# Substitutions in a minibinder for ATP synthase subunit delta

The starting design is a 65-residue minibinder that lays two helices against a helical face of ATP synthase subunit delta from Natranaerovirga.

Target sequence: MAELVVKTYSNAIFQLAKEEDALDAIEEEAQVVLKILNENEEFLTLLNHPKISKEDKISILEKTFSEKISANFLGLLVIVVKKDRYSYIVEIIRELLNAIKEEKGIVAAHISSAKNLSDAQKEKVEQRLKELTQKSIEPVYVVESSLIGGLKIRIGDRIVDNSIKGKIDLMAKELRNMQLA

Starting binder: QSKSDSRAARLKRWEKLLKKAFEAIVEDFLEAAKKGEVTEEDILAFAEYLEAFAEDLDDLEEDAQ

Co-folded model of the target and the binder:
């Protein structure tokens, strides 16, 4: 239920951004919202506080963001608070940012290896990931010396695992063989 | 005056966007169910989502009036 609610609101904001041809602007505003929420953890505590009226929560939200984001984006956040979904605001924004990256054809990939990959090995991994996902790869390389050879690859979205996960596991095995050669 | 009208128009637009997002999620779930890609837990979560979101839309329509 929570995942579907998050997707409903994030999709609504995403569609607004597409209709307004404002994906870049909304992405920027979403990052501002996340930054403010992360730097002010007490803000979400305040939004969740049972003794603060809904009108006061909305007023605080409007005063915090009215000069930092568009009226339409702020208005959708106000609706989230009106519907008592304030605990999902961070997840809604993160899902929105993921949707914008996906629209731009960008996928985050966490690539763990037993030892540092060469530039040539990194290029091959990224090209194979691009071929399998049909998207641009945002790689994060981590050395994990406890790995028993090869690569561990995690594509950051677990939702559609069956159609992609098997392809990623097979590719990790293929790249492990290449690294050993 | 014009800000008041603009707010009501924005609420109507947001209601339309939220209904459209809801419909897309319902369609995606039904398609996954036809493919046998949903569990019993997914079905229960979806039923709860339907009830909760119908309440959200009703409240939003009242605010837009």
């Amino acid at each position: 239920m929570a995942e579907l609610v998050v997707k409903t609101y994030s999709n609504a904001i995403f569609q607004l951004a597409k209709e307004e041809d404002a994906l870049d602007a909304i992405e920027e505003e979403a990052q501002v919202v996340l930054k403010i929420l992360n730097e002010n953890e007490e803000f979400l505590t305040l939004l969740n506080h049972p003794k603060i009226s809904k009108e006061d929560k909305i007023s605080i939200l409007e005063k915090t963001f009215s000069e930092k984001i568009s009226a339409n984006f702020l208005g959708l956040l106000v609706i989230v608070v009106k519907k008592d979904r304030y605990s999902y605001i961070v997840e809604i924004i993160r899902e929105l940012l993921n949707a914008i990256k996906e629209e731009k054809g960008i996928v985050a990939a966490h690539i763990s290896s037993a030892k540092n990959l060469s530039d040539a090995q990194k290029e091959k991994v990224e090209q194979r990931l691009k071929e399998l996902t049909q998207k641009s790869i945002e790689p994060v390389y981590v050395v994990e010396s406890s790995l028993i050879g090869g690569l561990k690859i995690r594509i950051g979205d677990r939702i559609v695992d069956n159609s992609i996960k098997g392809k990623i596991d097979l590719m990790a095995k293929e790249l492990r063989n290449m690294q050993l050669a | 005056q014009s800000k008041s009208d603009s707010r009501a128009a924005r609420l109507k637009r947001w209601e339309k966007l939220l209904k459209k997002a809801f419909e897309a999620i319902v369609e995606d779930f039904l398609e996954a169910a036809k493919k046998g890609e949903v569990t019993e837990e997914d079905i229960l979560a979806f039923a709860e989502y339907l009830e909760a979101f119908a309440e959200d839309l009703d409240d939003l329509e009242e605010d837009a009036q």

The binder's first helix sets W14 against target G75, L76 and I79, and L18 against target T8, Y9 and A12. Its second helix rests Y49 on target L4 and V5, while binder D56 and D63 pair with target R85 and K82.

All structures and binding changes here are computed by a model, not measured. Each variant is built on and compared with the template, the best design so far.

## A21S

Real talk, is A21S bad news for binding?

Prediction: No, binding rises greatly. In the first helix, alanine only rests against target T8 and N11. Serine hydrogen-bonds to N11 and the backbone of T8, and also touches target A12. Its small hydroxyl probably satisfies polar groups without crowding them. This variant becomes the template.

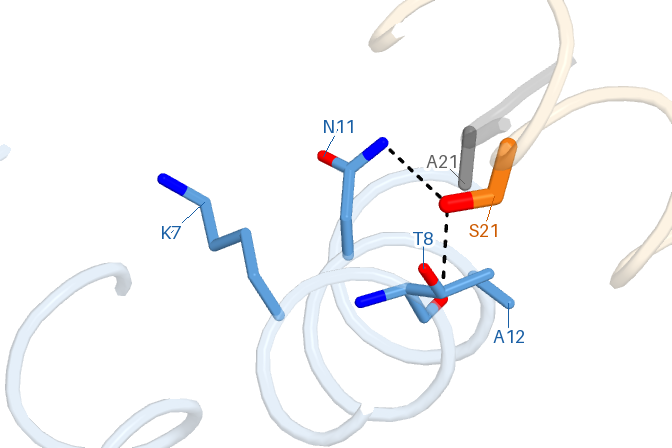
A21S beside target K7, T8, N11 and A12, with the old side chain gray, the new one orange and target residues blue. These views use one predicted model apiece and draw its polar contacts as dashes; a bond that most other predictions lack is treated as absent in the text.

## R10P

Evaluate R10P: better binder, worse binder, or equivalent?

Prediction: Worse binder. Arginine forms a salt bridge with target E62, whereas proline makes no lasting contact. Lacking a backbone NH, proline may also disturb the first helix. R10 stays.

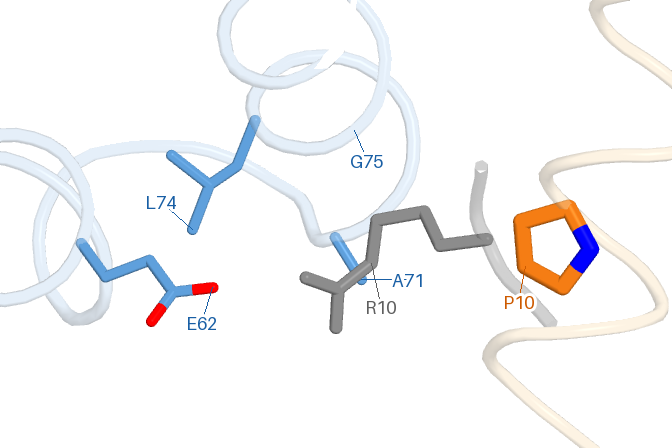
R10P with target E62, A71, L74 and G75.

## E55K

How would E55K change the interaction with the target?

Prediction: It likely wouldn't change it. Neither side chain at this second-helix position keeps contact with the target, which may be why reversing the charge matters little. The template stands.

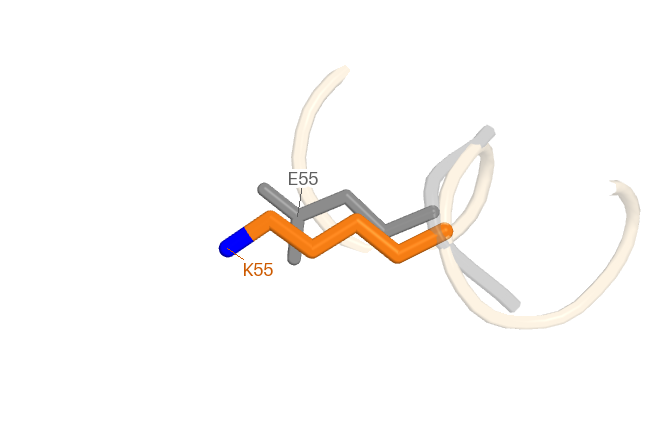
E55K, with no target residue near enough to draw.

## Y49W

Is Y49W bad news for binding?

Prediction: Yes, binding suffers. Like tyrosine, tryptophan covers target L4 and V5 and hydrogen-bonds to target T8. Nearby, however, binder A52 and D56 lose hydrogen bonds to target R85 and Y9, respectively. The larger ring may unsettle the second helix, and Y49 is retained.

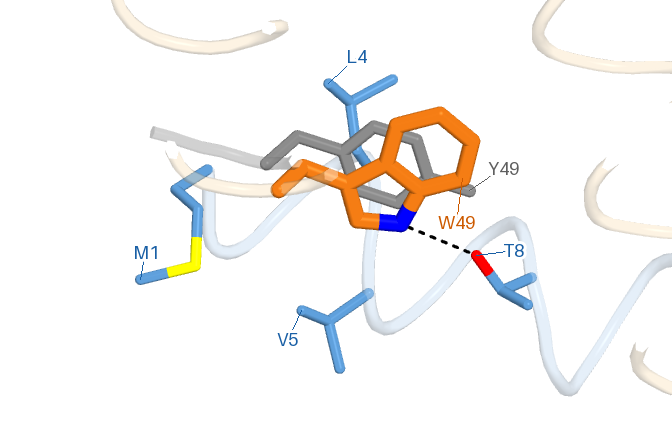
Y49W with target M1, L4, V5 and T8.

## L11Y and F53M

Evaluate L11Y with F53M: better, worse, or equivalent?

Prediction: Better binder. At binder position 11, leucine touches target V78, I79 and K82, while tyrosine touches only K82. At 53, methionine extends phenylalanine's contact with target T8 to V5 and Y9. Its flexible chain may fit this surface more closely, though neither substitution is tested alone. Both enter the template.

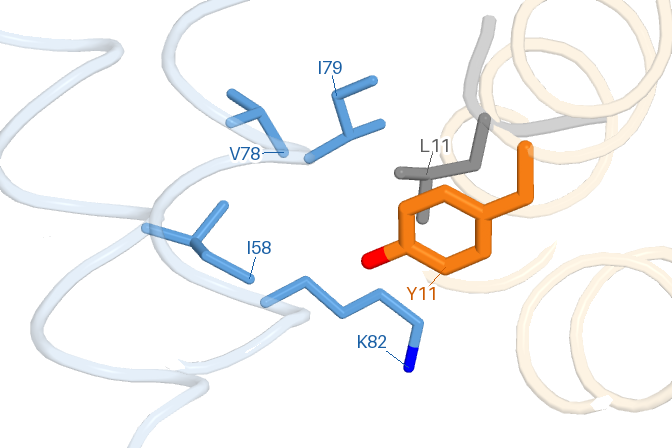
L11Y with target I58, V78, I79 and K82.

## R13Y and E37G

How would R13Y with E37G change the interaction?

Prediction: It likely wouldn't change it. Binder R13 gives up a salt bridge to target E20 and a hydrogen bond to target N72, and tyrosine merely grazes target L16. Loop position 37 has no steady contact either way. The binder shifts, and new contacts from its Y11 and W14 may compensate. Neither substitution is kept.

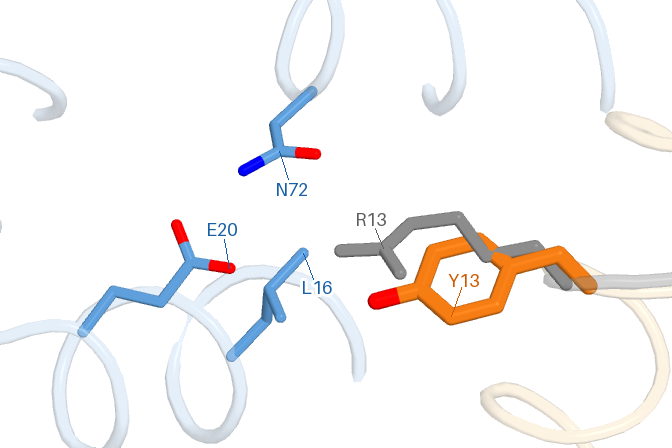
R13Y with target L16, E20 and N72.

## R7A, Y11E, S21Y and I25N

Are R7A, Y11E, S21Y and I25N bad news for binding?

Prediction: Yes, binding suffers badly. Alanine drops binder R7's links to target I58, S59 and E62, and glutamate at 11 lies against hydrophobic target I79. Tyrosine at 21 forfeits serine's hydrogen bonds, while asparagine at 25 trades packing on target K7 and T8 for an L4 contact and a T8 hydrogen bond. Any of these first-helix changes could contribute, and all are discarded.

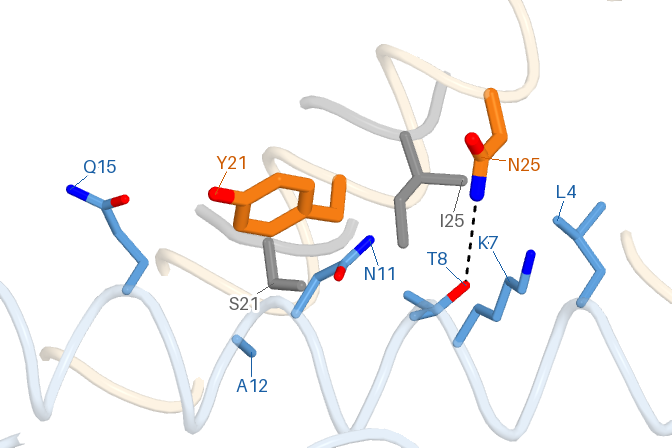
S21Y and I25N with target L4, K7, T8, N11, A12 and Q15.

## R13H, E48K, Y49R and D56R

Evaluate R13H, E48K, Y49R and D56R together: better, worse, or equivalent?

Prediction: Much worse binder. Histidine at 13 loses arginine's polar links, lysine at 48 leaves target M1, and arginine at 49 loses target V5 and T8. Arginine at 56 replaces a salt bridge to target R85 with a like charge. Repulsion there plausibly adds to the other losses. The template is unchanged.

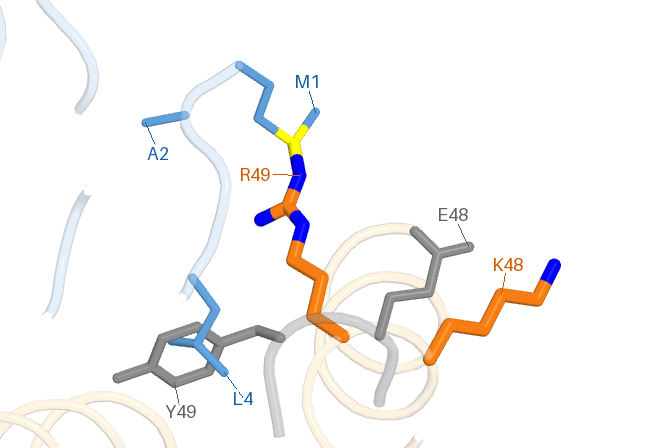
Y49R and E48K with target M1, A2 and L4, the old binder overlaid on the new pose.

## D5E, R7K, K20E and S21A

How would D5E, R7K, K20E and S21A change the interaction?

Prediction: They would weaken it. Binder position 5 remains out of contact, and lysine at 7 only brushes target E62. Glutamate at 20 faces negative target E19, formerly lysine's salt-bridge partner. Alanine at 21 gives up serine's hydrogen bonds. These last two changes are plausible culprits, and the set is dropped.

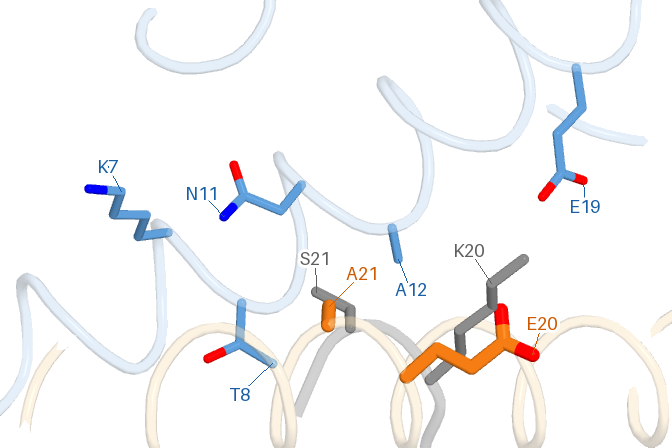
S21A and K20E with target K7, T8, N11, A12 and E19.

## F22K, A24Q, A52S and D63E

Real talk, are F22K, A24Q, A52S and D63E bad news for binding?

Prediction: Yes, binding falls. Binder positions 22 and 24 have little or no target contact before or after. Serine at 52 gains a hydrogen bond to target R85, and glutamate at 63 still pairs with target K82. These local contacts do not explain the decline, although binder R7 loses its partners elsewhere. The template stays.

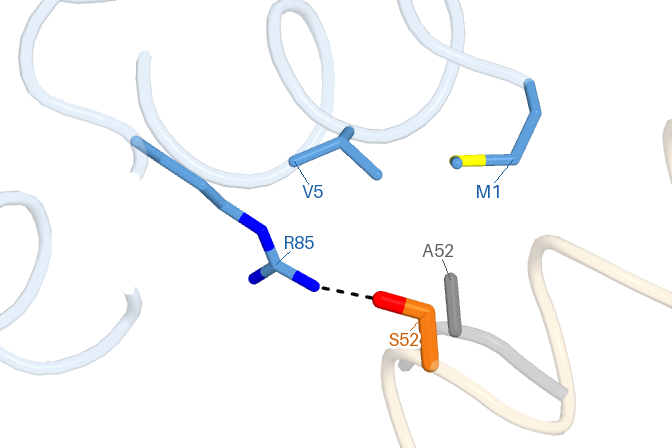
A52S with target M1, V5 and R85.

## S21A and M53Q

Evaluate S21A with M53Q: better, worse, or equivalent?

Prediction: Much worse binder. Alanine at 21 keeps the packing but cannot hydrogen-bond to target T8 and N11 as serine does. Glutamine at 53 scarcely reaches target T8, abandoning methionine's contacts with V5 and Y9, perhaps because an amide suits that nonpolar surface poorly. Both losses may matter, and S21 and M53 remain.

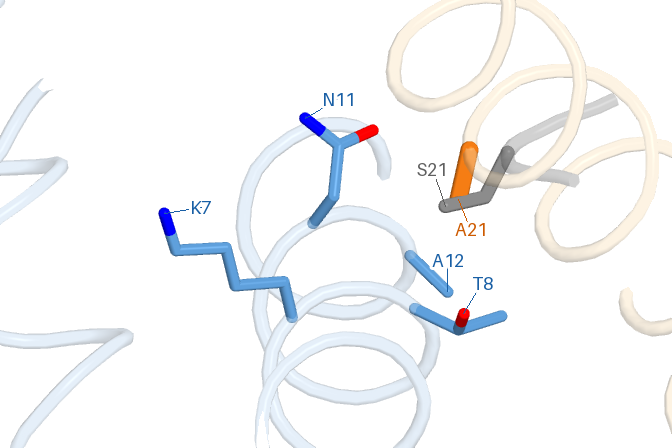
S21A with target K7, T8, N11 and A12.

## L17Q, L18M, K20I and F46Y

How would L17Q, L18M, K20I and F46Y change the interaction?

Prediction: They would weaken it greatly. Glutamine at 17 keeps target L16 and adds contacts, including a hydrogen bond to target E19, but isoleucine at 20 loses the E19 salt bridge. Methionine at 18 exchanges target I79 for A12, and position 46 loses its faint touch on target L4. New contacts seemingly fail to offset those lost, including binder R10's bridge to target E62. None is adopted.

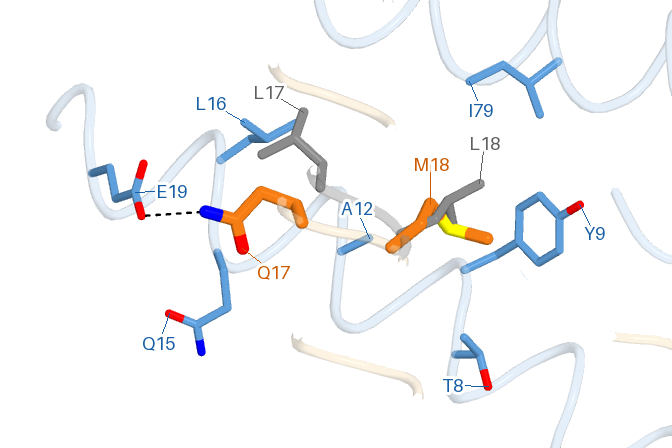
L18M and L17Q with target T8, Y9, A12, Q15, L16, E19 and I79.

## R13N, W14M, L18Y and D59W

Are R13N, W14M, L18Y and D59W bad news for binding?

Prediction: Yes, binding drops. Asparagine at 13 loses arginine's polar links, and tryptophan at 59 cannot keep aspartate's salt bridge to target K83. Methionine at 14 retains tryptophan's partners, though it may fill the space less well. Tyrosine at 18 adds a hydrogen bond to target Y9. The cause is not isolated, and the template holds.

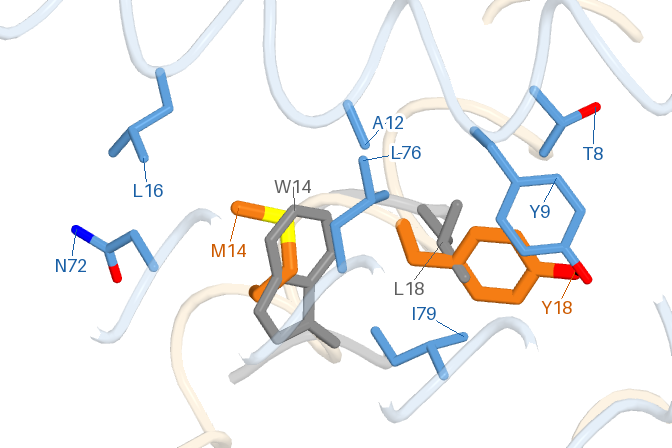
W14M and L18Y with target T8, Y9, A12, L16, N72, L76 and I79.

## D63E

Evaluate D63E: better, worse, or equivalent?

Prediction: Equivalent. Both acids lie against target K82 and form a salt bridge, so flexible lysine apparently accommodates either length. This suggests D63E alone does not account for the earlier decline with F22K, A24Q and A52S. D63 stays.

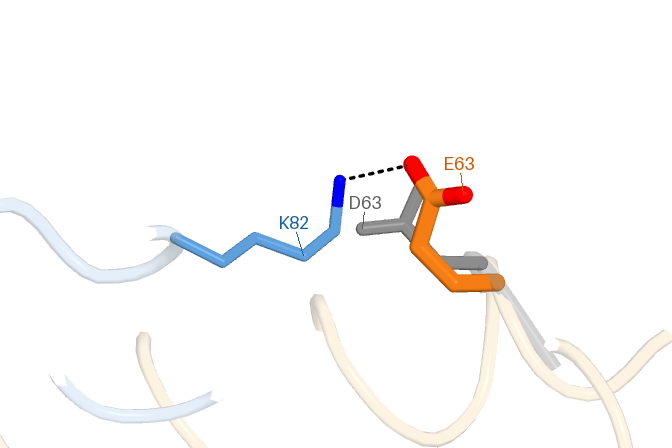
D63E with target K82.

## R7K, K19R, A45D and A52S

How would R7K, K19R, A45D and A52S change the interaction?

Prediction: They would strengthen it. Lysine at 7 loses arginine's contacts, position 19 stays off the target, and position 45 still just skims target M1. Serine at 52 gains a hydrogen bond to target R85, while binder W14 and L18 add packing on target L16 and A12. R7K and A52S each appeared in a variant predicted to be weaker, so no single substitution earns the credit. All four are kept.

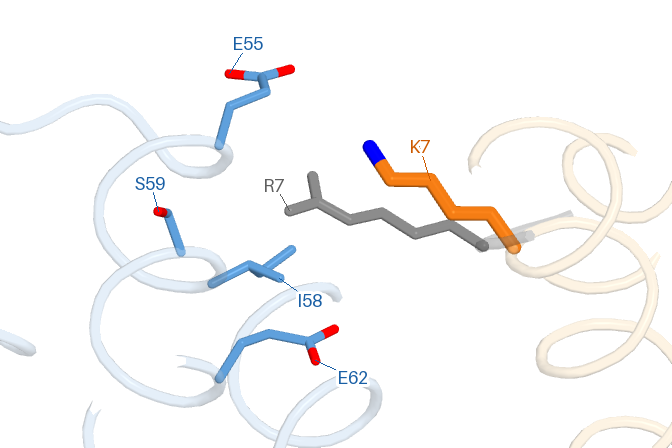
R7K with target E55, I58, S59 and E62.

## What the target wants

The best design carries R7K, L11Y, K19R, A21S, A45D, A52S and F53M. It has a confidently modelled interface and is predicted to bind far better than the start.

Final binder: QSKSDSKAARYKRWEKLLRKSFEAIVEDFLEAAKKGEVTEEDILDFAEYLESMAEDLDDLEEDAQ

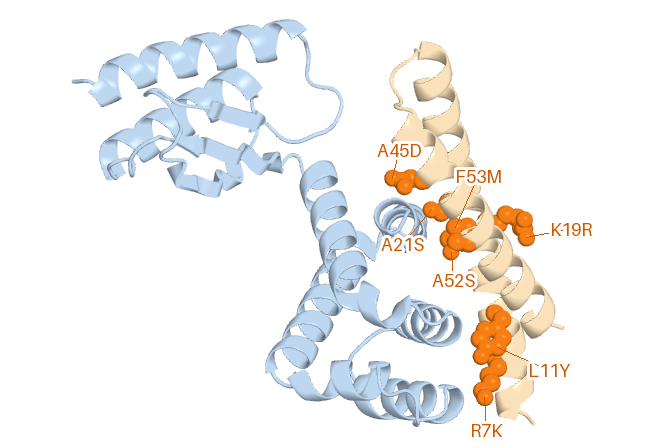
The final complex, with the target pale blue, the binder pale orange and side chains that differ from the start as orange spheres.

The predictions most clearly favor serine at binder position 21, hydrogen-bonding to target T8 and N11. They favor tyrosine over tryptophan at 49, beside target L4 and V5. With less certainty, they support a hydrophobic center of binder W14, L18 and M53, which together cover target V5, Y9, A12, L76 and I79.

Around that center, the favored designs match charges. Binder R10 and K20 meet target E62 and E19, while acids at binder 56, 59 and 63 meet target R85, K83 and K82. Either acid serves at 63, and binder 13, 37 and 55 appear to tolerate some change.

The predictions argue against proline at binder 10 and a return to alanine at 21. From combined substitutions only, they also discourage a bulky ring at 21, glutamine at 53 and like charges facing target E19 or R85.